Fitting a minibinder to a LAGLIDADG homing endonuclease

How can a small protein hold on to a surface where charged, polar and greasy groups lie side by side? This site on a bacterial LAGLIDADG homing endonuclease offers arginines and lysines, a glutamate, exposed backbone, and strands bearing valine and tyrosine. A binder has to cover nonpolar surface while replacing the hydrogen bonds that polar groups otherwise make with water.

The target sequence is: MQDLPSLLSLSCWQDYRTYYENNYCRAEITTTDGIRVYFSAGKFNHAFYESTNDKSKNEFSRLRAERMPWIAHTLAHPEASLYQGWISASKTHNPARRVSVVYADFVVVIDISANQQNKLKANFVTCYVADNSIGRIRKSPVWSRTECCAQLGIVE

The starting binder, 65 residues with three helices, is: SESAADRAARERANREALYRYLREEFPGMSDSSIRSLADWDFEAAERRGLIRFTPDNMDDWLRRQ

In silico complex, binder last:
Amino acid sequence: MQDLPSLLSLSCWQDYRTYYENNYCRAEITTTDGIRVYFSAGKFNHAFYESTNDKSKNEFSRLRAERMPWIAHTLAHPEASLYQGWISASKTHNPARRVSVVYADFVVVIDISANQQNKLKANFVTCYVADNSIGRIRKSPVWSRTECCAQLGIVE
Amino acid sequence: SESAADRAARERANREALYRYLREEFPGMSDSSIRSLADWDFEAAERRGLIRFTPDNMDDWLRRQ
């Protein structure tokens, strides 16, 4: 049995945007390890839209947006697994770039960096329910805070 | 100067390159979601004058989103 929140049922896309702004953009969201994750307003279009069946345009996706409560839940879940992202430019994994936070089949992608106080921070990139190709993520190196900090030159 | 047909072909190639890149970045994401993300990122990058996508500039650009 998966420990996931109820789906978010709202009337229109504007209500989902308002929910995103109030509960993510203007809120303090952290990972289980206490890393602050920032959410920009523009990422709403990245995370909650999809191409139409005829591929002529993009439209708001209720199916993606109704899972919005799963984002914070997954980021803070004690059983979530964290994996390093692949960097196509260097053909290698990187412990201090994009990180996939996975619980069940739900993936939250964040981009980790150092803030001006030389502490870890992250920015939300996107989220999705993964299909069978989630196995590629699960075969990636496990993300390590120690390795990440070492690469960024952070002493904790 | 670039013809209308040449511009359309270049834009199509850029969208396909970005699409393939994003599929690698987000394993298991649906095709409809990847295509929407690629269209959005393509439009934003064109407004800022980026006319050719390479692995280096796509990675750097995605971080700046």
């Amino acid at each position: 049995m998966q420990d996931l929140p109820s789906l978010l049922s709202l009337s229109c896309w504007q209500d989902y945007r308002t929910y995103y702004e109030n509960n993510y953009c203007r809120a303090e969201i952290t990972t289980t390890d206490g890393i602050r994750v920032y959410f920009s307003a523009g990422k709403f279009n990245h995370a909650f839209y999809e191409s139409t069946n005829d591929k002529s345009k993009n439209e708001f996706s209720r199916l993606r947006a109704e899972r919005m409560p799963w984002i914070a839940h997954t980021l803070a879940h004690p059983e979530a697994s964290l994996y390093q992202g692949w960097i196509s430019a260097s053909k290698t994994h990187n412990p201090a770039r994009r990180v996939s936070v996975v619980y069940a089949d739900f993936v939250v992608v964040i981009d980790i960096s150092a803030n001006q106080q030389n502490k870890l921070k992250a920015n939300f990139v996107t989220c999705y329910v993964a299909d069978n190709s989630i196995g590629r993520i699960r075969k990636s190196p496990v993300w390590s805070r120690t390795e990440c900090c070492a690469q960024l030159g952070i002493v904790e | 100067s670039e013809s209308a047909a040449d511009r359309a072909a270049r834009e199509r190639a850029n969208r396909e390159a970005l699409y393939r890149y994003l599929r690698e970045e987000f394993p298991g994401m649906s095709d409809s979601s990847i295509r929407s993300l690629a269209d959005w990122d393509f439009e934003a990058a064109e407004r800022r004058g980026l006319i050719r996508f390479t692995p280096d500039n796509m990675d750097d650009w995605l971080r700046r989103q």

Every structure and binding outcome here is a computer prediction, and none has been measured. Each step makes its replacements in the binder, starting from the best design so far, and is compared with that design.

Trp40, in the binder's second helix, lies against the target's Asn45 and His46 and hydrogen-bonds to the histidine. Is binding impaired by changing Trp40 to Leu? Yes, severely, according to the prediction, which no longer places the binder reliably. Leucine has neither the broad ring nor the NH group of tryptophan, so it probably cannot cover this polar patch. Trp40 stays.

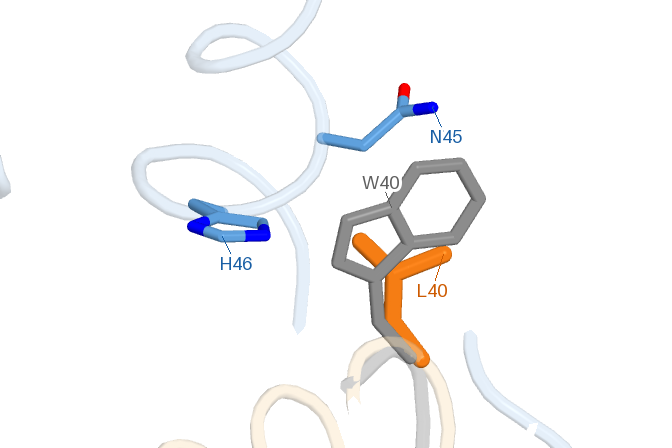
Trp40 to Leu beside the target's Asn45 and His46, with the old side chain gray, the new one orange and target residues blue. Throughout, dashed lines are the polar contacts of just the one model drawn; the text counts only contacts that most of the models share.

Glu24, in the binder's first helix, hydrogen-bonds to the target's Ser88, and Asp41, in its second, to the target's His46. Can we order Glu24 to Leu with Asp41 to Pro without worrying about losing binding? No, predicted binding drops sharply, and no dependable complex emerges. Leucine's side chain cannot hydrogen-bond, and proline tends to disrupt helices. Either could be responsible, and both are discarded.

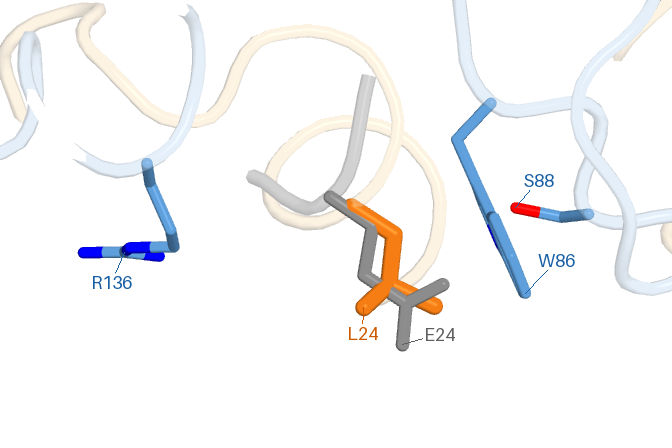
Glu24 to Leu, with the target's Trp86, Ser88 and Arg136.

Pro55, in the binder's third helix, rests on the target's Ala89. Would Pro55 to Leu help or hurt the interaction? It is predicted to hurt badly, leaving the binder's position uncertain. Proline's compact ring may suit this close approach, or its rigidity may help set the helix in place. The proline is kept.

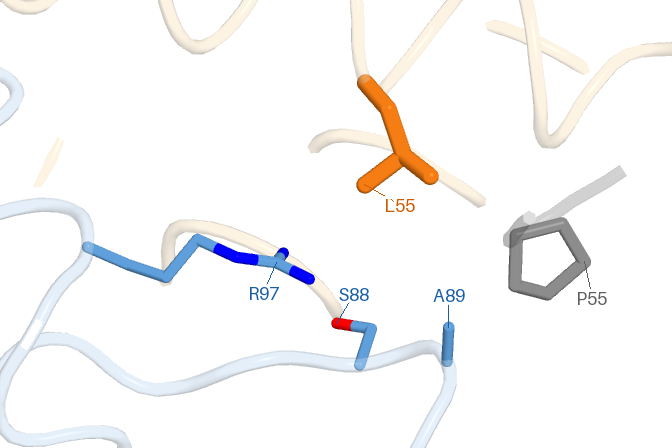
Pro55 to Leu near the target's Ser88, Ala89 and Arg97.

Asp39, in the binder's second helix, only grazes the target's Asn58. Would Asp39 to Asn strengthen the grip? Yes, the modelled grip is stronger. Asn39 hydrogen-bonds to the target's Asn58 and Lys55 backbone and nestles against its Ser56. Nearby, the binder's Arg35 and Ser36 gain hydrogen bonds, although its Tyr21 loses one to the target's Arg98. An amide can donate hydrogen bonds where a carboxylate only accepts them, which likely suits this loop. This becomes the best design so far.

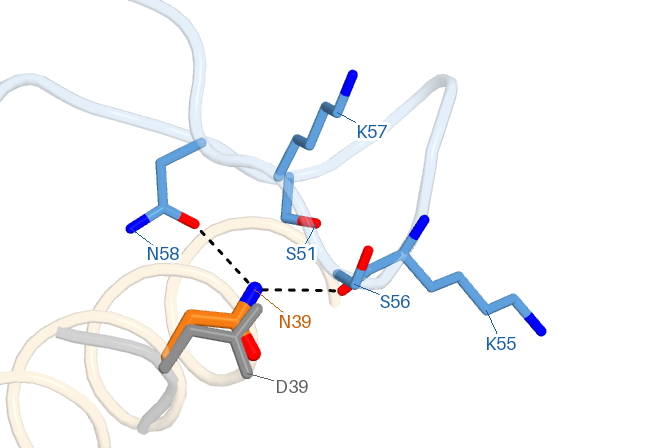
Asp39 to Asn beside the target's Lys55, Ser56 and Asn58.

Phe26, in the loop after the binder's first helix, sits on the target's Val109, Val125, Thr126 and Tyr128. Asp56, in the binder's third helix, has no lasting contact. What do Phe26 to Tyr and Asp56 to Gln together do to the strength of the complex? Nothing notable, in the prediction. Tyr26 keeps the ring's contacts and adds a hydrogen bond to the target's Arg98, while Gln56 finds no steady partner. Both could be neutral, or their effects could cancel. Neither is adopted at this step.

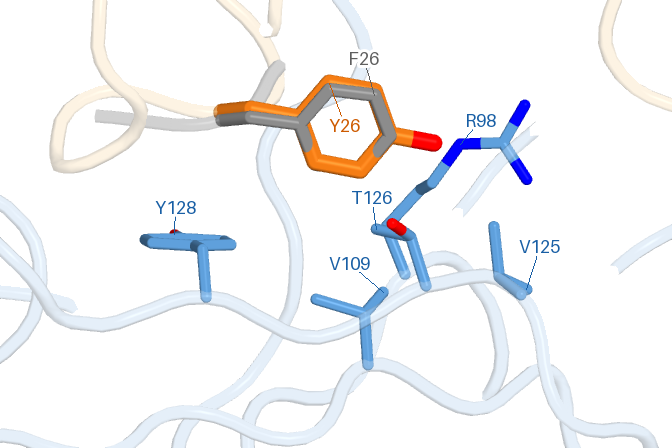
Phe26 to Tyr among the target's Arg98, Val109, Val125, Thr126 and Tyr128.

Tyr21, in the binder's first helix, leans on the target's Ser88, while the binder's Asp41 now only brushes the target's His46. Is binding impaired by Tyr21 to Ile with Asp41 to Tyr? Not at all; predicted binding is enhanced. Ile21 still touches Ser88, and Tyr41 has no steady contact. The gains appear elsewhere: the binder's Glu25 meets the target's Trp86, and its Trp40 reaches the target's Tyr49 and Asn58. The helices may seat better, though neither replacement can be credited alone. Both are carried forward.

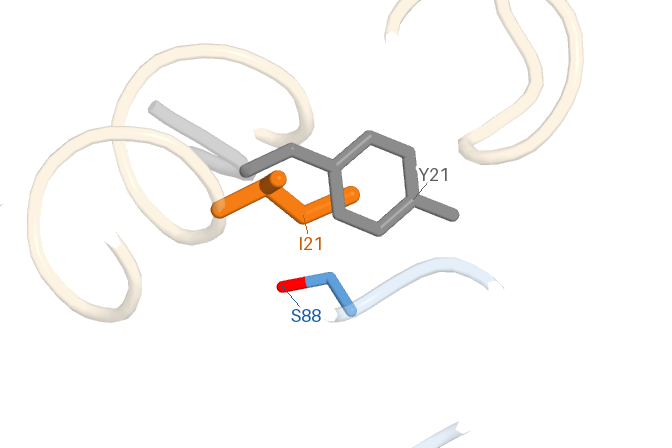
Tyr21 to Ile beside the target's Ser88.

The binder's Phe26 still covers the target's Val109, Val125, Thr126 and Tyr128. Can we order Phe26 to Leu without worry? No, binding is expected to fall steeply, and the binder finds no convincing placement. Leucine is also hydrophobic, but this patch of strands seems to need the width of a flat aromatic ring. Phe26 remains.

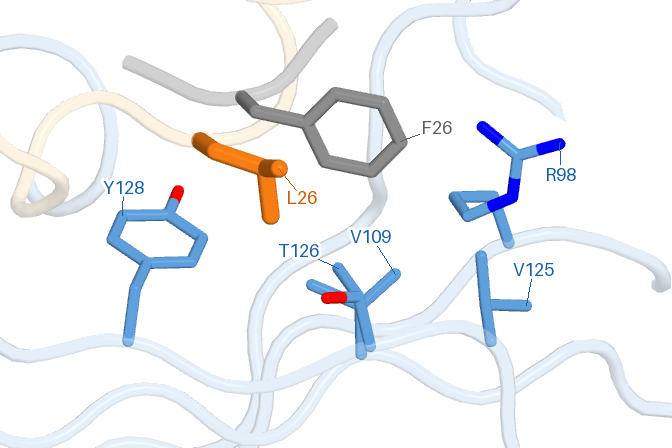
Phe26 to Leu facing the target's Val109, Val125, Thr126 and Tyr128.

In the binder's first helix, Arg15 has no regular target partner. Its Glu25 forms a salt bridge with the target's Arg98, lies against Trp86 and Ser88, and hydrogen-bonds to that serine's side chain and backbone. Would Arg15 to Gly with Glu25 to Lys help or hurt? They are predicted to hurt greatly, with no trustworthy arrangement left. Lysine would put a positive charge beside Arg98, and glycine may loosen the helix. The blame cannot be divided, and neither is kept.

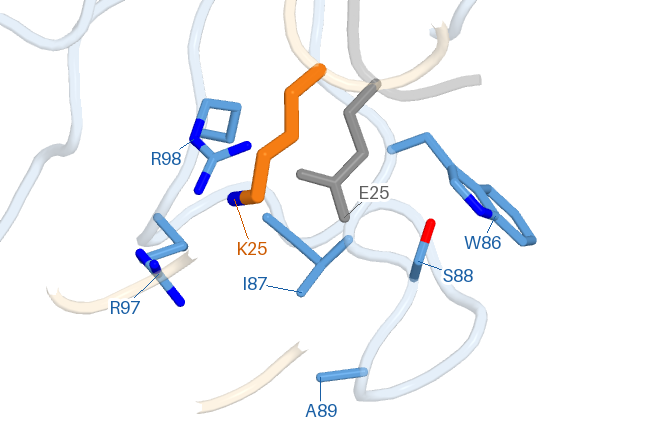
Glu25 to Lys near the target's Trp86, Ser88 and Arg98.

Next the binder's Glu25 changes alone, from the same place among the target's Trp86, Ser88 and Arg98. Would Glu25 to Pro strengthen the grip? No, the predicted grip is far weaker, and the complex cannot be modelled with confidence. Proline offers no side-chain charge or hydrogen bonds, and may also distort the end of the helix. The glutamate stays.

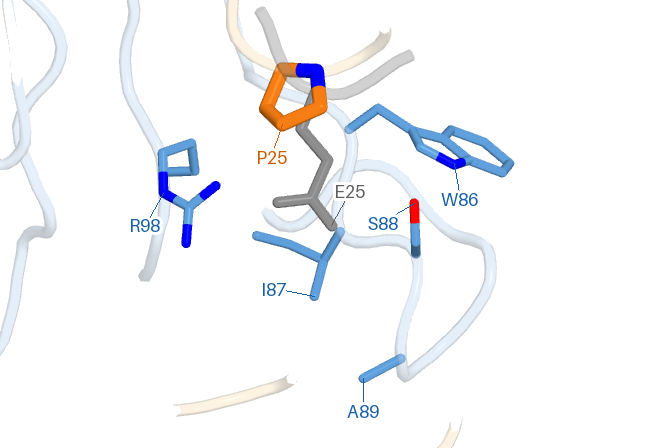
Glu25 to Pro with the target's Trp86, Ser88 and Arg98.

Ser36, in the binder's second helix, tucks against the target's Glu50 and hydrogen-bonds to its Asn58. What does Ser36 to Asp do to the complex? It weakens it greatly in the prediction. Asp36 hydrogen-bonds to the target's Ser51, but loses Asn58 and sits close to the negative Glu50. The binder's Phe26 and Pro27 also lose contact with the target's Tyr128. Repulsion probably shifts the binder, at a cost the new bonds cannot repay. Ser36 is retained.

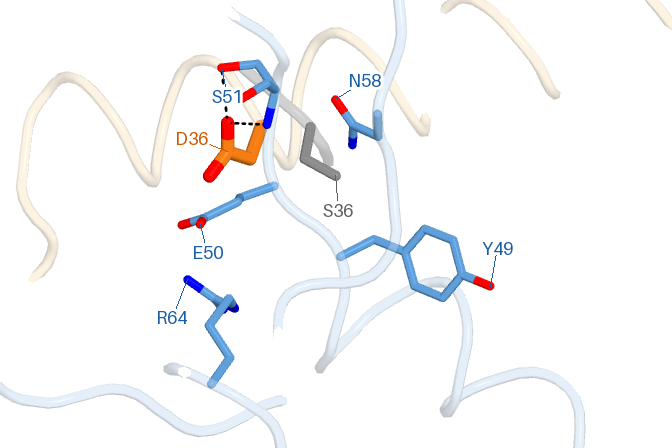
Ser36 to Asp among the target's Glu50, Ser51 and Asn58.

Pro27, in the binder's loop, presses on the target's Arg136 and Ile137, and its backbone hydrogen-bonds to the target's Tyr128. Is binding impaired by Pro27 to Val? Yes, predicted binding is impaired. Valine keeps those contacts and even adds the target's Ser133, so the local contacts do not explain the loss. Proline may hold the loop in a useful shape, since the binder's distant Trp40 and Trp61 each lose a contact without it. Pro27 stays.

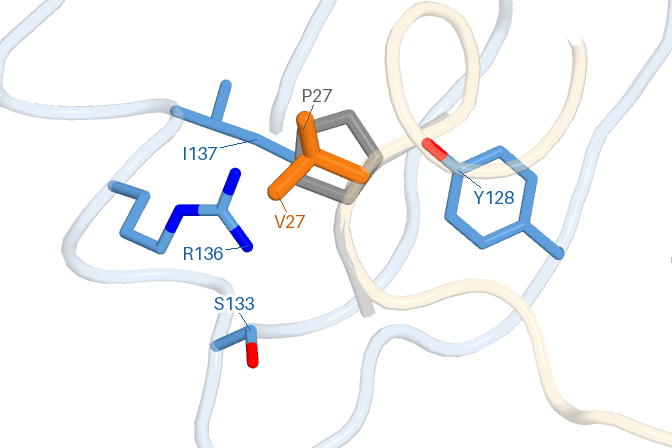
Pro27 to Val beside the target's Tyr128, Ser133, Arg136 and Ile137.

The binder's Glu25 spans the target's Trp86, Ser88 and Arg98. Can we order Glu25 to Asp without fear of losing binding? No, binding likely drops. Asp25 preserves the modelled salt bridge and hydrogen bonds, but no longer nestles against Trp86 and Ser88. It is one carbon shorter, which suggests that length matters here as well as charge. Glu25 is kept.

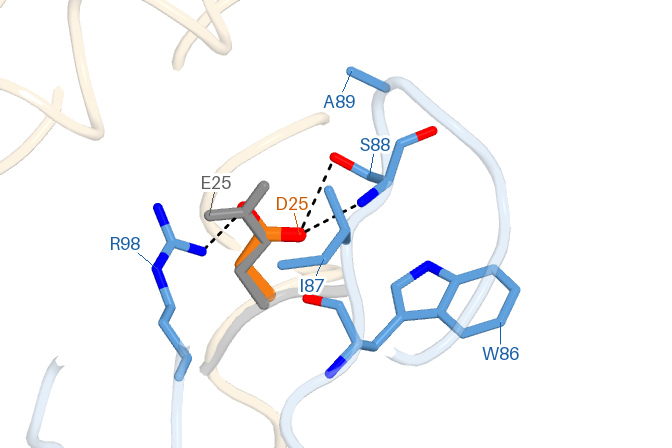
Glu25 to Asp near the target's Trp86, Ser88 and Arg98.

Gly28, in the binder's loop, makes a backbone-to-backbone hydrogen bond with the target's Asp131. Would Gly28 to Lys help or hurt? It is expected to hurt severely, and the binder has no reliable position. Glycine can approach closely and take backbone angles that other residues resist, so lysine may crowd the target or reshape the loop. The glycine remains.

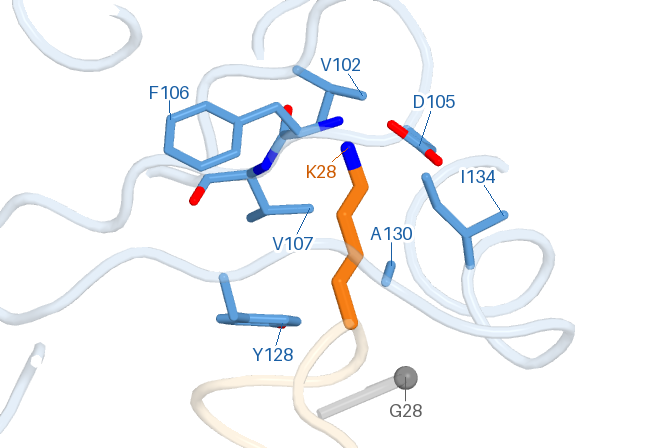
Gly28 to Lys near the target's Tyr128, Ala130 and Ile134.

Asp56, in the binder's third helix, now skims the target's Ala89. Would Asp56 to Gln, this time alone, strengthen the grip? Yes, it strengthens predicted binding. Gln56 makes just as faint a contact, so the contacts give no explanation. Glutamine's neutrality or greater liking for helices may contribute. This becomes the best design so far.

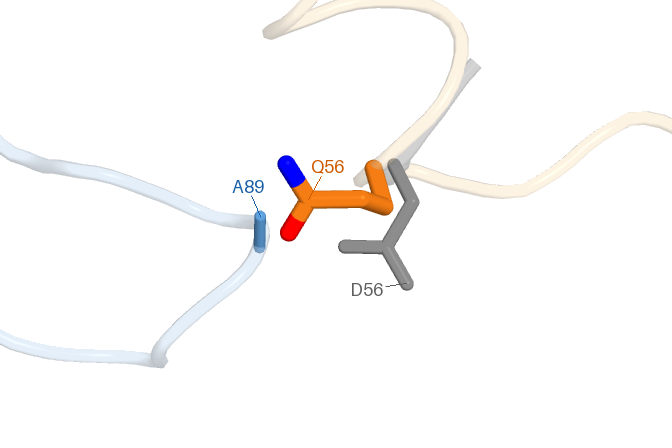
Asp56 to Gln beside the target's Ala89.

With Gln56 in place, the binder's Phe26 continues to lie on the target's Val109, Val125, Thr126 and Tyr128. What does Phe26 to Tyr alone do to the complex? It weakens it greatly, as modelled. Tyr26 loses Val125 and makes no hydrogen bond to the target's Arg98, while the binder's Ile21, Arg35 and Trp40 each lose a contact. The earlier pair containing this tyrosine was about neutral, but positions 21 and 41 have changed since. The hydroxyl may be tolerated only when the binder's placement gives it a partner. Phe26 stays.

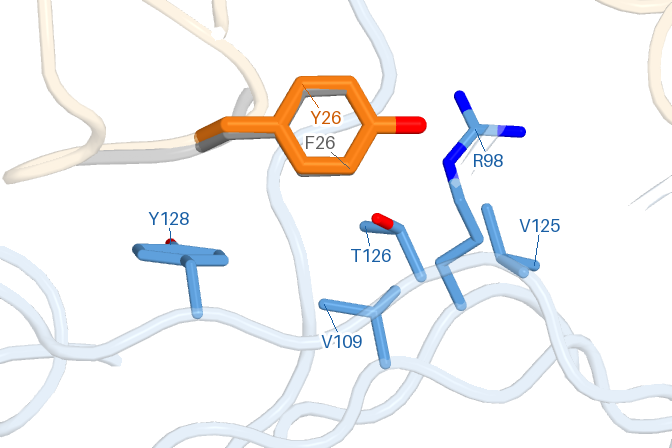
Phe26 to Tyr with the target's Arg98, Val109, Val125, Thr126 and Tyr128.

The binder's Glu24 hydrogen-bonds to the target's Ser88 from the first helix. Is binding impaired by Glu24 to Thr? Yes, the prediction shows it impaired. Thr24 touches the target's Trp86 but gives up the bond to Ser88, probably because it is too short to reach. Glu24 is retained.

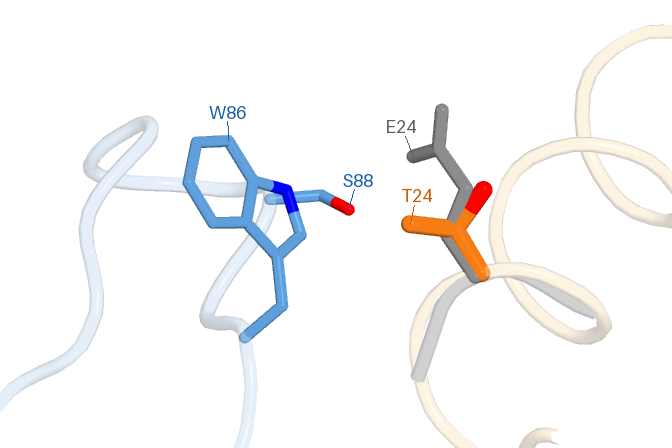
Glu24 to Thr near the target's Trp86 and Ser88.

The best design overall carries Tyr21 to Ile, Asp39 to Asn, Asp41 to Tyr and Asp56 to Gln. It is predicted to bind far better than the starting design, with a confidently modelled interface.

Its sequence is: SESAADRAARERANREALYRILREEFPGMSDSSIRSLANWYFEAAERRGLIRFTPQNMDDWLRRQ

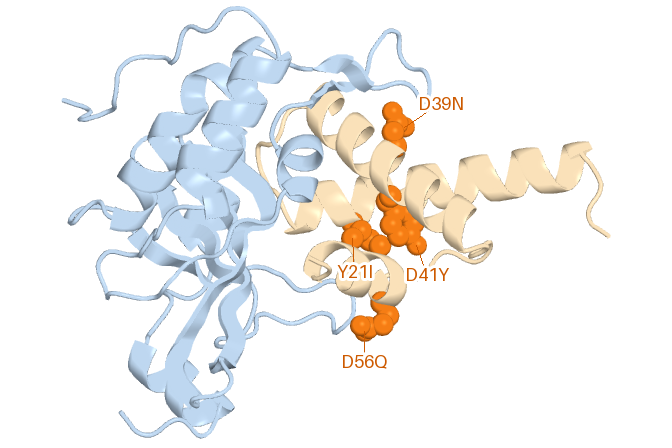
The final complex, with the target pale blue, the binder pale orange and the side chains that differ from the start as orange spheres.

So what does this target want? The predictions favor glutamates at binder positions 24 and 25, both reaching the target's Ser88, with Glu25 also meeting its Trp86 and Arg98. They favor Phe26 on the target's valine-bearing strands, followed by Pro27 and Gly28, whose backbones bond to its Tyr128 and Asp131. Along the binder's second helix, they favor small, neutral Ser36 beside the target's Glu50, an amide at 39 for its Lys55 backbone and Asn58, and Trp40 over its Asn45 and His46. In the third helix they favor Pro55 against the target's Ala89 and glutamine at 56, while Ile21 and Tyr41 are supported only as a pair.

The predictions argue against shrinking the binder's aromatic residues at 26 and 40, shortening its two glutamates, placing an acid beside the target's Glu50, or replacing Pro27, Gly28 or Pro55. Tyrosine at 26 is a risk despite its resemblance to phenylalanine. A new contact seems worth having only when the rest of the interface stays in place.